# Side chain by side chain: a minibinder for a BlaI/MecI/CopY regulator

The target is a BlaI/MecI/CopY family transcriptional regulator from Thermoprotei: MAPKVRIEETLPTGEKVTITLEGSQVSRARVMQILDMLELMGGGRRGEPEESGRESLKERVWDFIVERYGDGEWFSLKELHRALSEEMPEIRVTTLASYLARFVSEGRLVKKGRKPSTLYRVRAAVAKA

The starting minibinder has 63 residues: DPINVPVDPGMTLADILLEVLYGKKLSKRATDRMMRKFLRYAQREGYTRDIRVVKRALRRLNN

The predicted pose of the binder on its target:
């Protein structure tokens, strides 16, 4: 009998998904990858700690910056805030300013210019996958 | 009703993702959001083939 694994999860829309693996595809690594993928899509996982929610928000902002400006384009705080507000309407400019300063300190961004003309760019080595 | 995805040999994780997303009646915006969440995960893990698959799907979705 070929081994069979059935993975059931609920999507953010409330609908259930069943993913079925059979035969040689049944492996611990393969199953864990599928579970990780579904967890990212679900968003409502109970077991993930959210005590560091500010760090999670910071990383979500980073992901957005890489997606939007990862080709090495320069951007300003005002431009970033405007673009992010479409997806994160509660994000504050002061919060973004703090994150940008931290990303520069961590070596993820470079900056140039002086207030109010400060520009930021994703460091090319960090933008590579 | 549940969406059933029997995984074929050769399907990448991105292929499975796309079967799930297109098997549901999600809005274009919701689909785009899910693809971008997965893209970040794939980039973080270094899943180069999955990155290419999802980027192509995002282009098709937004055309």
């Amino acid at each position: 009998m070929a081994p069979k694994v059935r993975i059931e999860e609920t999507l953010p829309t409330g609908e259930k998904v069943t993913i079925t693996l059979e035969g040689s595809q049944v492996s611990r690594a393969r199953v864990m990858q599928i579970l990780d993928m579904l967890e990212l899509m679900g968003g409502g996982r109970r077991g993930e700690p959210e005590e560091s929610g500010r760090e999670s928000l910071k990383e979500r902002v980073w992901d957005f910056i890489v997606e939007r400006y990862g080709d090495g384009e320069w951007f300003s705080l005002k431009e970033l805030h405007r673009a992010l507000s479409e997806e994160m309407p509660e994000i504050r400019v002061t919060t973004l300013a703090s994150y940008l300063a931290r990303f520069v300190s961590e070596g993820r961004l470079v900056k140039k210019g002086r207030k109010p003309s400060t520009l930021y760019r994703v460091r090319a080595a960090v933008a590579k996958a | 009703d549940p969406i059933n995805v029997p995984v074929d040999p050769g399907m990448t994780l991105a292929d499975i993702l796309l079967e799930v997303l297109y098997g549901k009646k999600l809005s274009k915006r919701a689909t785009d959001r899910m693809m971008r969440k997965f893209l970040r995960y794939a980039q973080r893990e270094g899943y180069t083939r999955d990155i290419r698959v999802v980027k192509r799907a995002l282009r098709r979705l937004n055309n």

The site pairs a strand edge with a largely hydrophobic helix face. Binder I3, V5 and V7 make backbone hydrogen bonds along target K16, T18 and T20. The binder's first two helices cover target I34, M37, L40 and M41, and its loops reach target Q25, R30 and Q33.

Every structure and binding effect here is a model's educated guess rather than a measurement. Each design makes substitutions in the working design, the best-ranked binder so far.

## Design 1: L13→Y

Q: Should L13→Y be considered a gain-of-binding variant?

A: No, it is predicted to lose binding. L13, in the binder's first helix, nestles against target Q33, I34 and M37. With tyrosine, the model cannot place the binder reliably, perhaps because the larger, polar-tipped ring does not fit. Leucine stays.

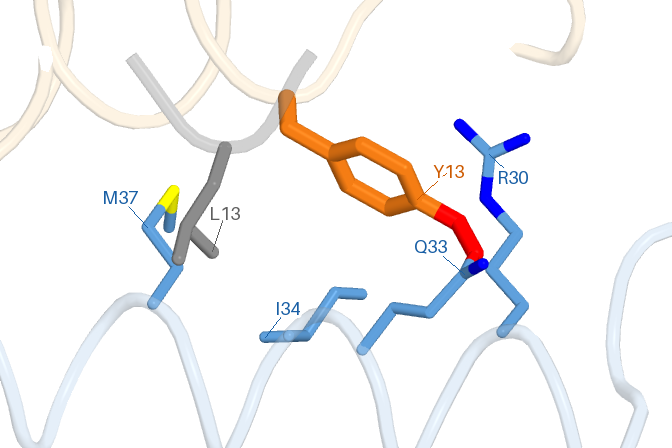
L13→Y, with the old side chain gray, the new one orange, and target R30, Q33, I34 and M37 blue. Each close-up shows one of several predicted models, with close polar atoms joined by dashes; a bond that most other predictions lack is treated as absent in the text.

## Design 2: I3→S and K24→E

Q: Does the I3→S, K24→E variant show enhanced affinity over the working design?

A: No, predicted affinity is diminished. I3 rests on target V17 and K24 on target L11 and E15, while the variant has no dependable pose. Serine may give up hydrophobic contact and glutamate may repel target E15, but their effects cannot be separated. Neither is kept.

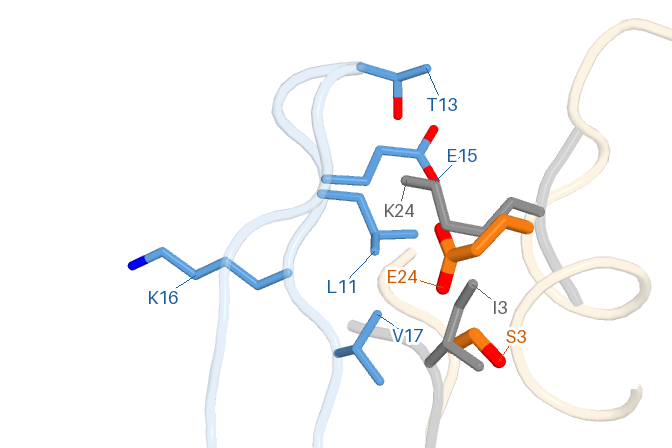
I3→S and K24→E, overlaid on the earlier pose, with target L11, T13, E15, K16 and V17.

## Design 3: F38→Y

Q: If the working design acquires F38→Y, which way does binding move?

A: Probably nowhere; the prediction stays flat. F38, in the second helix, leans on target M37. Tyrosine only grazes target M37 and L40, while binder V7 picks up packing against target T20. The hydroxyl brings no evident benefit, so phenylalanine remains.

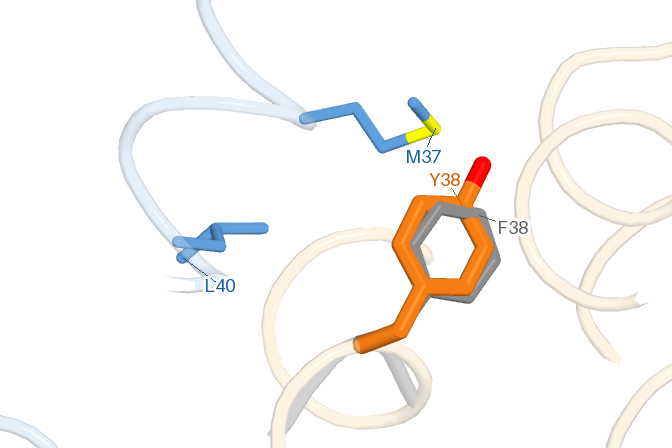
F38→Y near target M37 and L40, with the old binder overlaid on the new pose.

## Design 4: M11→R

Q: What's the binding outcome of M11→R?

A: A predicted reduction. Loop residue M11 hydrogen-bonds through its backbone to target R30. Arginine could in principle keep that bond, yet the binder's placement becomes uncertain. Repulsion between the two arginines is a plausible cause. Methionine stays.

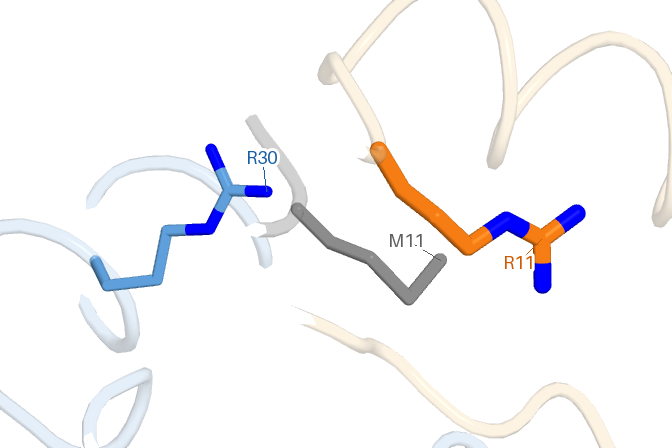
M11→R beside target R30.

## Design 5: P9→S

Q: Evaluate P9→S: better binder, worse binder, or equivalent?

A: Equivalent, as modelled. Proline and serine both just brush target Q25 from a loop. Binder V7 loses its backbone hydrogen bond to target Q25, and binder R33 comes near the like-charged target R60, with no apparent net cost. Proline is retained.

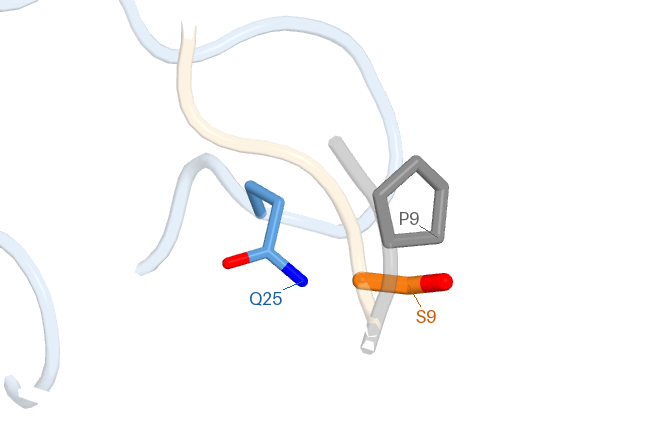
P9→S beside target Q25.

## Design 6: I3→V and M34→T

Q: Should I3→V with M34→T count as a gain-of-binding variant?

A: No, the predicted effect is neutral. Valine keeps the strand's backbone bonds to target K16 and T18 but loses isoleucine's packing against target V17. In the second helix, threonine touches target M41 as methionine does, and binder F38 gains contact with target L40. The smaller pair seems tolerated but is not carried forward.

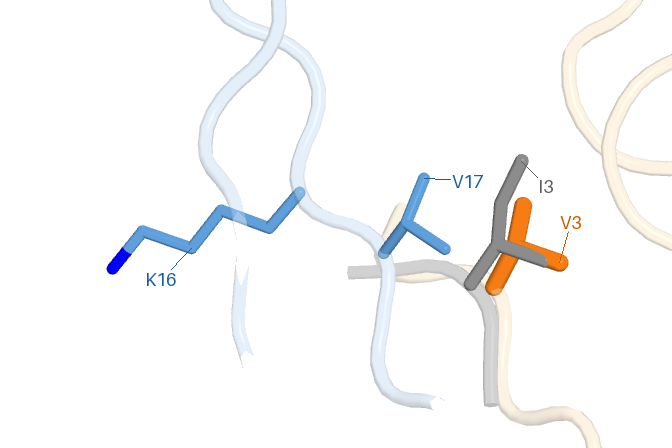
I3→V near target K16 and V17, with the old binder overlaid on the new pose.

## Design 7: V7→L and L13→E

Q: Do V7→L and L13→E together enhance affinity?

A: No, computed affinity is diminished. V7 bonds to the backbone of target T20 and fits against target L21 and Q25, while L13 meets target Q33, I34 and M37. The variant finds no convincing pose. Burying a charge at 13 is probably costly, though crowding at 7 could contribute. Both are dropped.

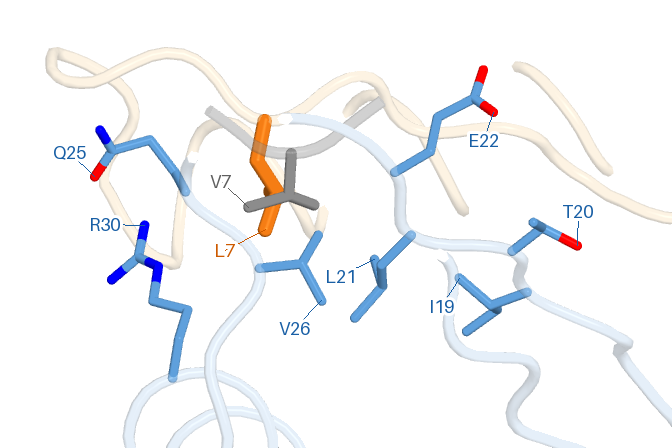
V7→L among target residues including T20, L21 and Q25.

## Design 8: D1→G and L58→I

Q: If the working design acquires D1→G and L58→I, which way does binding move?

A: Upward, the model suggests. D1 skims target K16, whereas glycine makes no lasting contact. Neither leucine nor isoleucine at 58, in the third helix, steadily touches the target. The pose shifts, and a backbone hydrogen bond to target Q25 passes from binder V7 to P9. These contacts don't explain the gain, and neither substitution can take sole credit. Both join the working design.

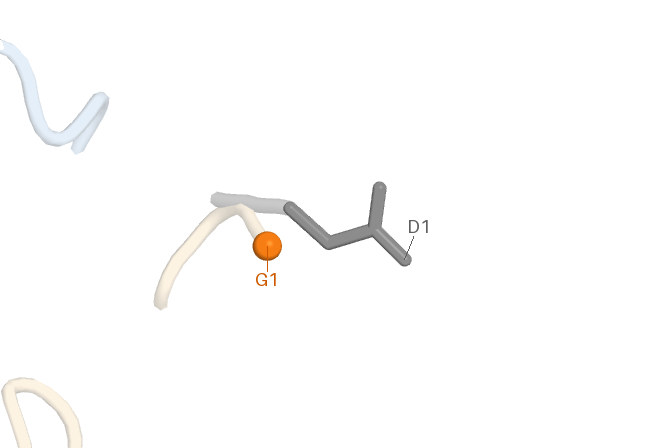
D1→G, with the old binder overlaid on the new pose and no target residue close enough to draw.

## Design 9: V20→M

Q: What's the binding outcome of V20→M?

A: A reduction in modelled binding. V20, in the first helix, sits against target V17 and M41. Methionine keeps both and reaches target L38, but the pose shifts and binder P9 loses its bond to target Q25. The longer side chain may nudge the binder out of place despite the extra contact. Valine stays.

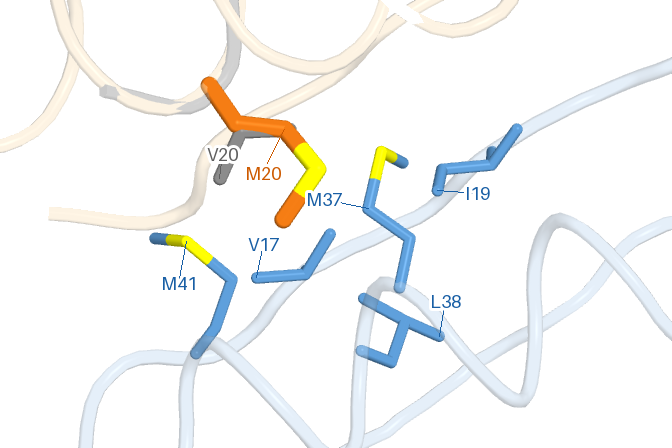
V20→M near target V17, L38 and M41, with the old binder overlaid on the new pose.

## Design 10: R33→Y and Y47→T

Q: Evaluate R33→Y with Y47→T: better, worse, or equivalent?

A: A far worse binder, by prediction. Binder R33 has no stable target contact, while loop residue Y47 both hydrogen-bonds to and lies against target Q33. No trustworthy pose emerges for the variant. Threonine may be too short to do tyrosine's job, although R33→Y could share the blame. Neither is kept.

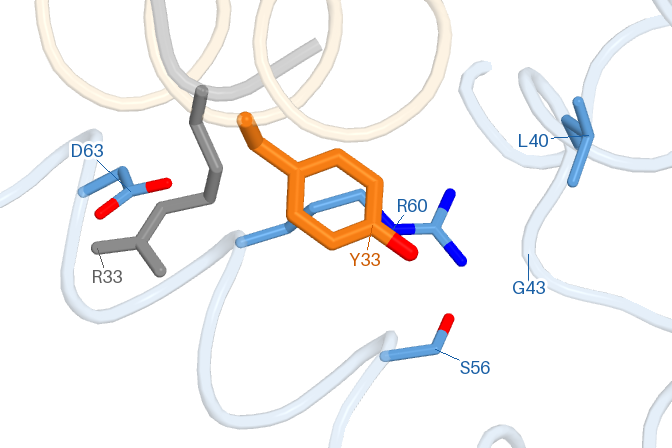
R33→Y, overlaid on the earlier pose, with target residues including L40, R60 and D63.

## Design 11: Y41→I

Q: Should Y41→I be considered a gain-of-binding variant?

A: No, it is expected to lose binding. Y41, in the second helix, spans target D36 and L40, and isoleucine leaves the pose unresolved. A short, branched side chain probably covers this partly polar surface less well than tyrosine's ring. Tyrosine remains.

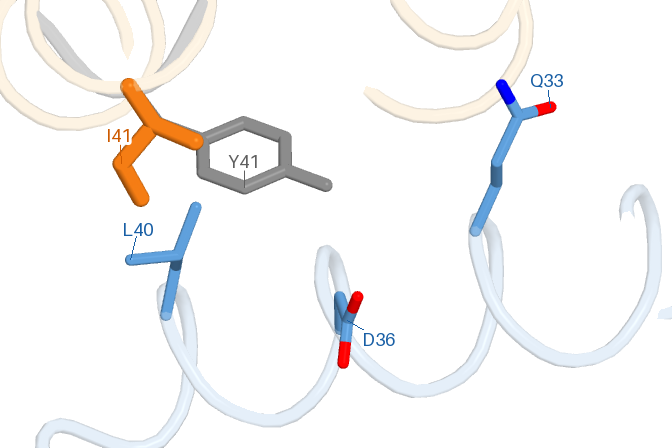
Y41→I, overlaid on the earlier pose, with target Q33, D36 and L40.

## Design 12: K24→M

Q: Does the K24→M variant show enhanced affinity over the working design?

A: Yes, predicted affinity is greatly enhanced. From the first helix, lysine lies against target L11 and E15, and methionine keeps both while adding target T13. As the pose shifts, binder I3 gains contact with target E15 and binder K37 with target L40. Binder D8 loses a backbone bond to target Q25, and binder F38 leaves target M37.

Despite the nearby glutamate, this patch seems to suit a long, uncharged side chain, which can pack without the cost of pulling water off a charge. K24→M joins the working design.

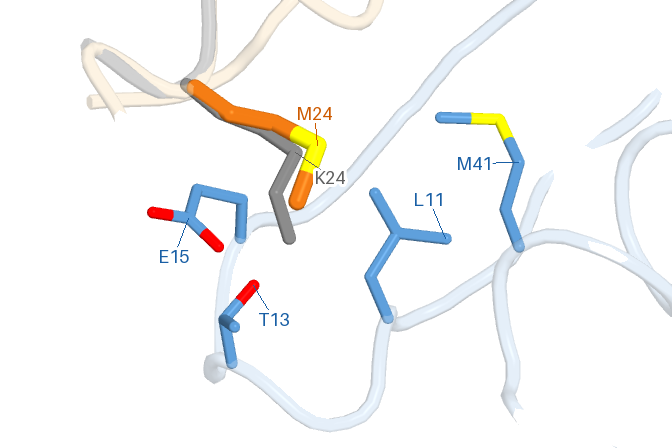
K24→M near target L11, T13, E15 and M41, with the old binder overlaid on the new pose.

## Design 13: P6→T

Q: Suppose the working design acquires P6→T: where does binding go?

A: Probably nowhere, according to the model. Either residue makes only glancing contact with target T20 from the binder's strand. The pose shifts and binder V7 regains its backbone bond to target Q25, with no clear benefit. Proline stays.

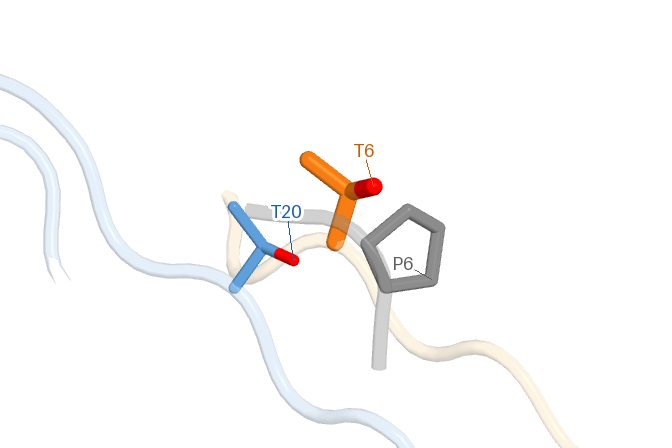
P6→T beside target T20.

## Design 14: N62→I

Q: What's the binding outcome of N62→I?

A: A computed reduction. Neither residue holds a target contact from this spot in the third helix. The pose shifts and binder F38 meets target M37 again, which does not explain the loss. Asparagine is retained.

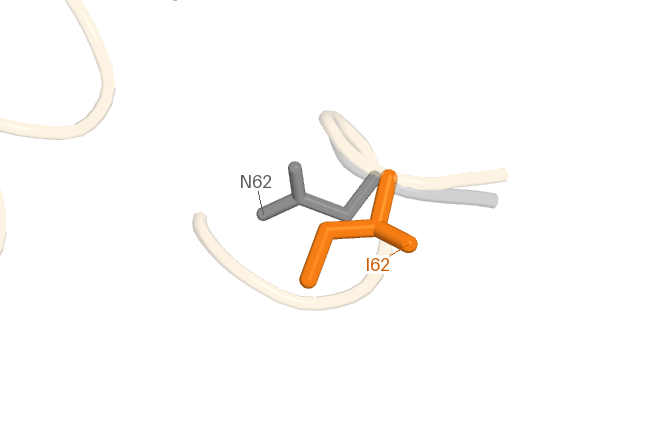
N62→I, with the old binder overlaid on the new pose and no target residue close enough to draw.

## Design 15: L17→Y

Q: Evaluate L17→Y: better binder, worse binder, or equivalent?

A: A better binder, as predicted. Leucine and tyrosine both press against target M37 and M41 from the first helix. The pose shifts, and binder Y47 loses its packing against target Q33 but keeps the hydrogen bond. Aromatic rings often pair well with methionine, which may account for the gain. L17→Y joins the working design.

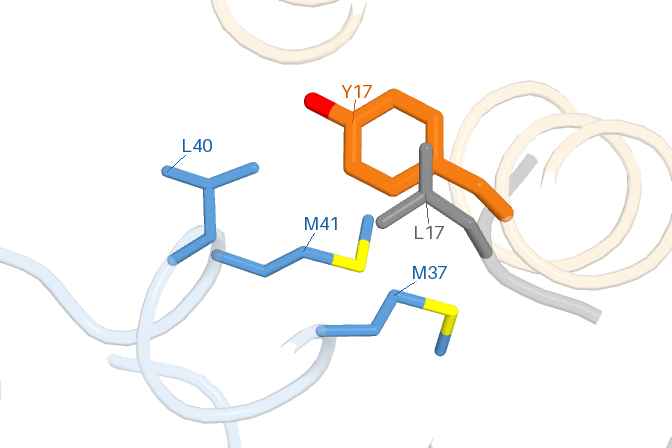
L17→Y with target M37, L40 and M41.

## Design 16: D8→K

Q: Should D8→K count as a gain-of-binding variant?

A: No, the modelled effect is neutral. Aspartate and lysine both hardly reach target Q25, so this loop position's charge probably matters little. Binder Y47 loses its hydrogen bond to target Q33 without an evident penalty. Aspartate stays.

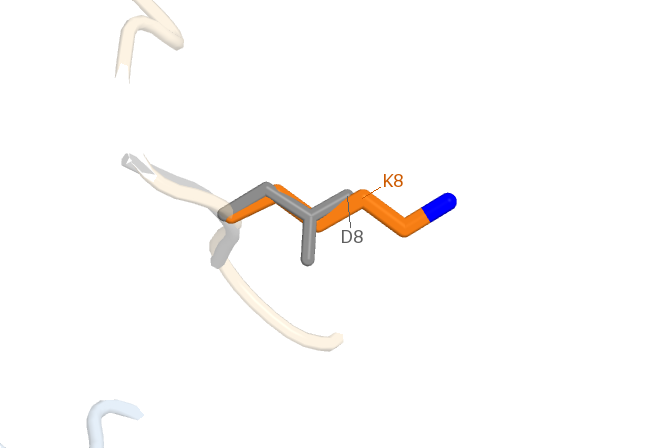
D8→K, with the old binder overlaid on the new pose and no target residue close enough to draw.

## Design 17: Y17→F

Q: Does the Y17→F variant show enhanced affinity over the working design?

A: No, predicted affinity is comparable. Phenylalanine contacts target M37 and M41 just as tyrosine does, suggesting that the advantage over leucine comes from the ring rather than the hydroxyl. Tyrosine remains.

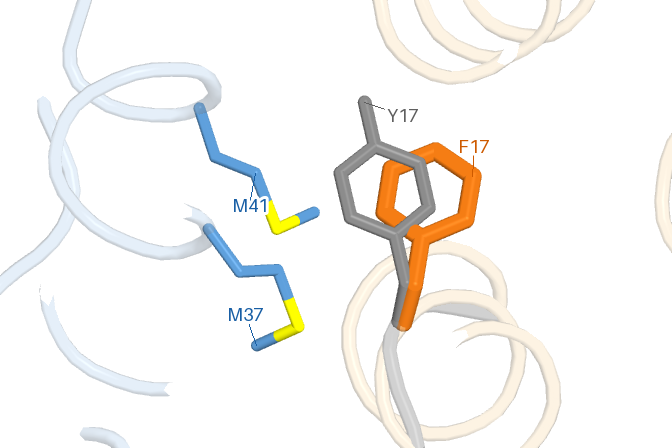
Y17→F near target M37 and M41, with the old binder overlaid on the new pose.

## What this target wants

The best design overall carries D1→G, L17→Y, K24→M and L58→I, and is predicted to bind far better than the start.

Its sequence is: GPINVPVDPGMTLADIYLEVLYGMKLSKRATDRMMRKFLRYAQREGYTRDIRVVKRAIRRLNN

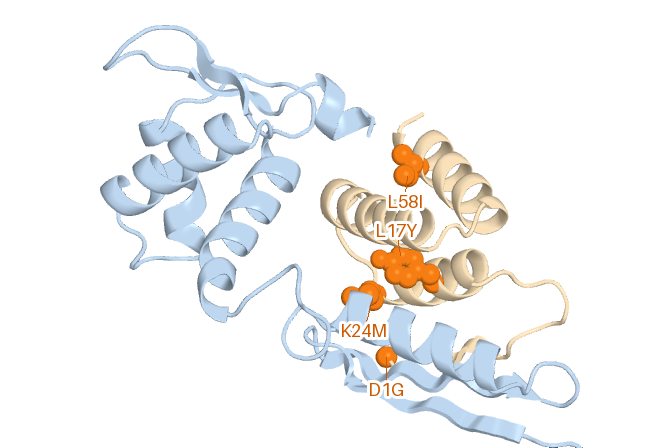
The final complex, with the target pale blue, the binder pale orange, and side chains that differ from the start as orange spheres.

The predictions favor a binder that pairs its backbone at positions 3, 5 and 7 with target K16, T18 and T20, and lays a hydrophobic helix alongside. On that helix they favor methionine at 24, against target L11, T13 and E15, and an aromatic ring at 17, against target M37 and M41. Bigger is not always better: leucine outranks tyrosine at 13, and valine outranks methionine at 20. Binder I16, never varied, completes this face.

Around the rim, the models favor tyrosine at 41 against target L40, and possibly at 47 beside target Q33, though that evidence comes from a paired substitution. They argue against arginine at 11 near target R30 and, less certainly, against glutamate at 13 or 24 and serine at 3. The substitutions tried at 6, 8, 9 and 38 change little. Those near the binder's ends can move predicted binding either way, for reasons the contacts do not reveal.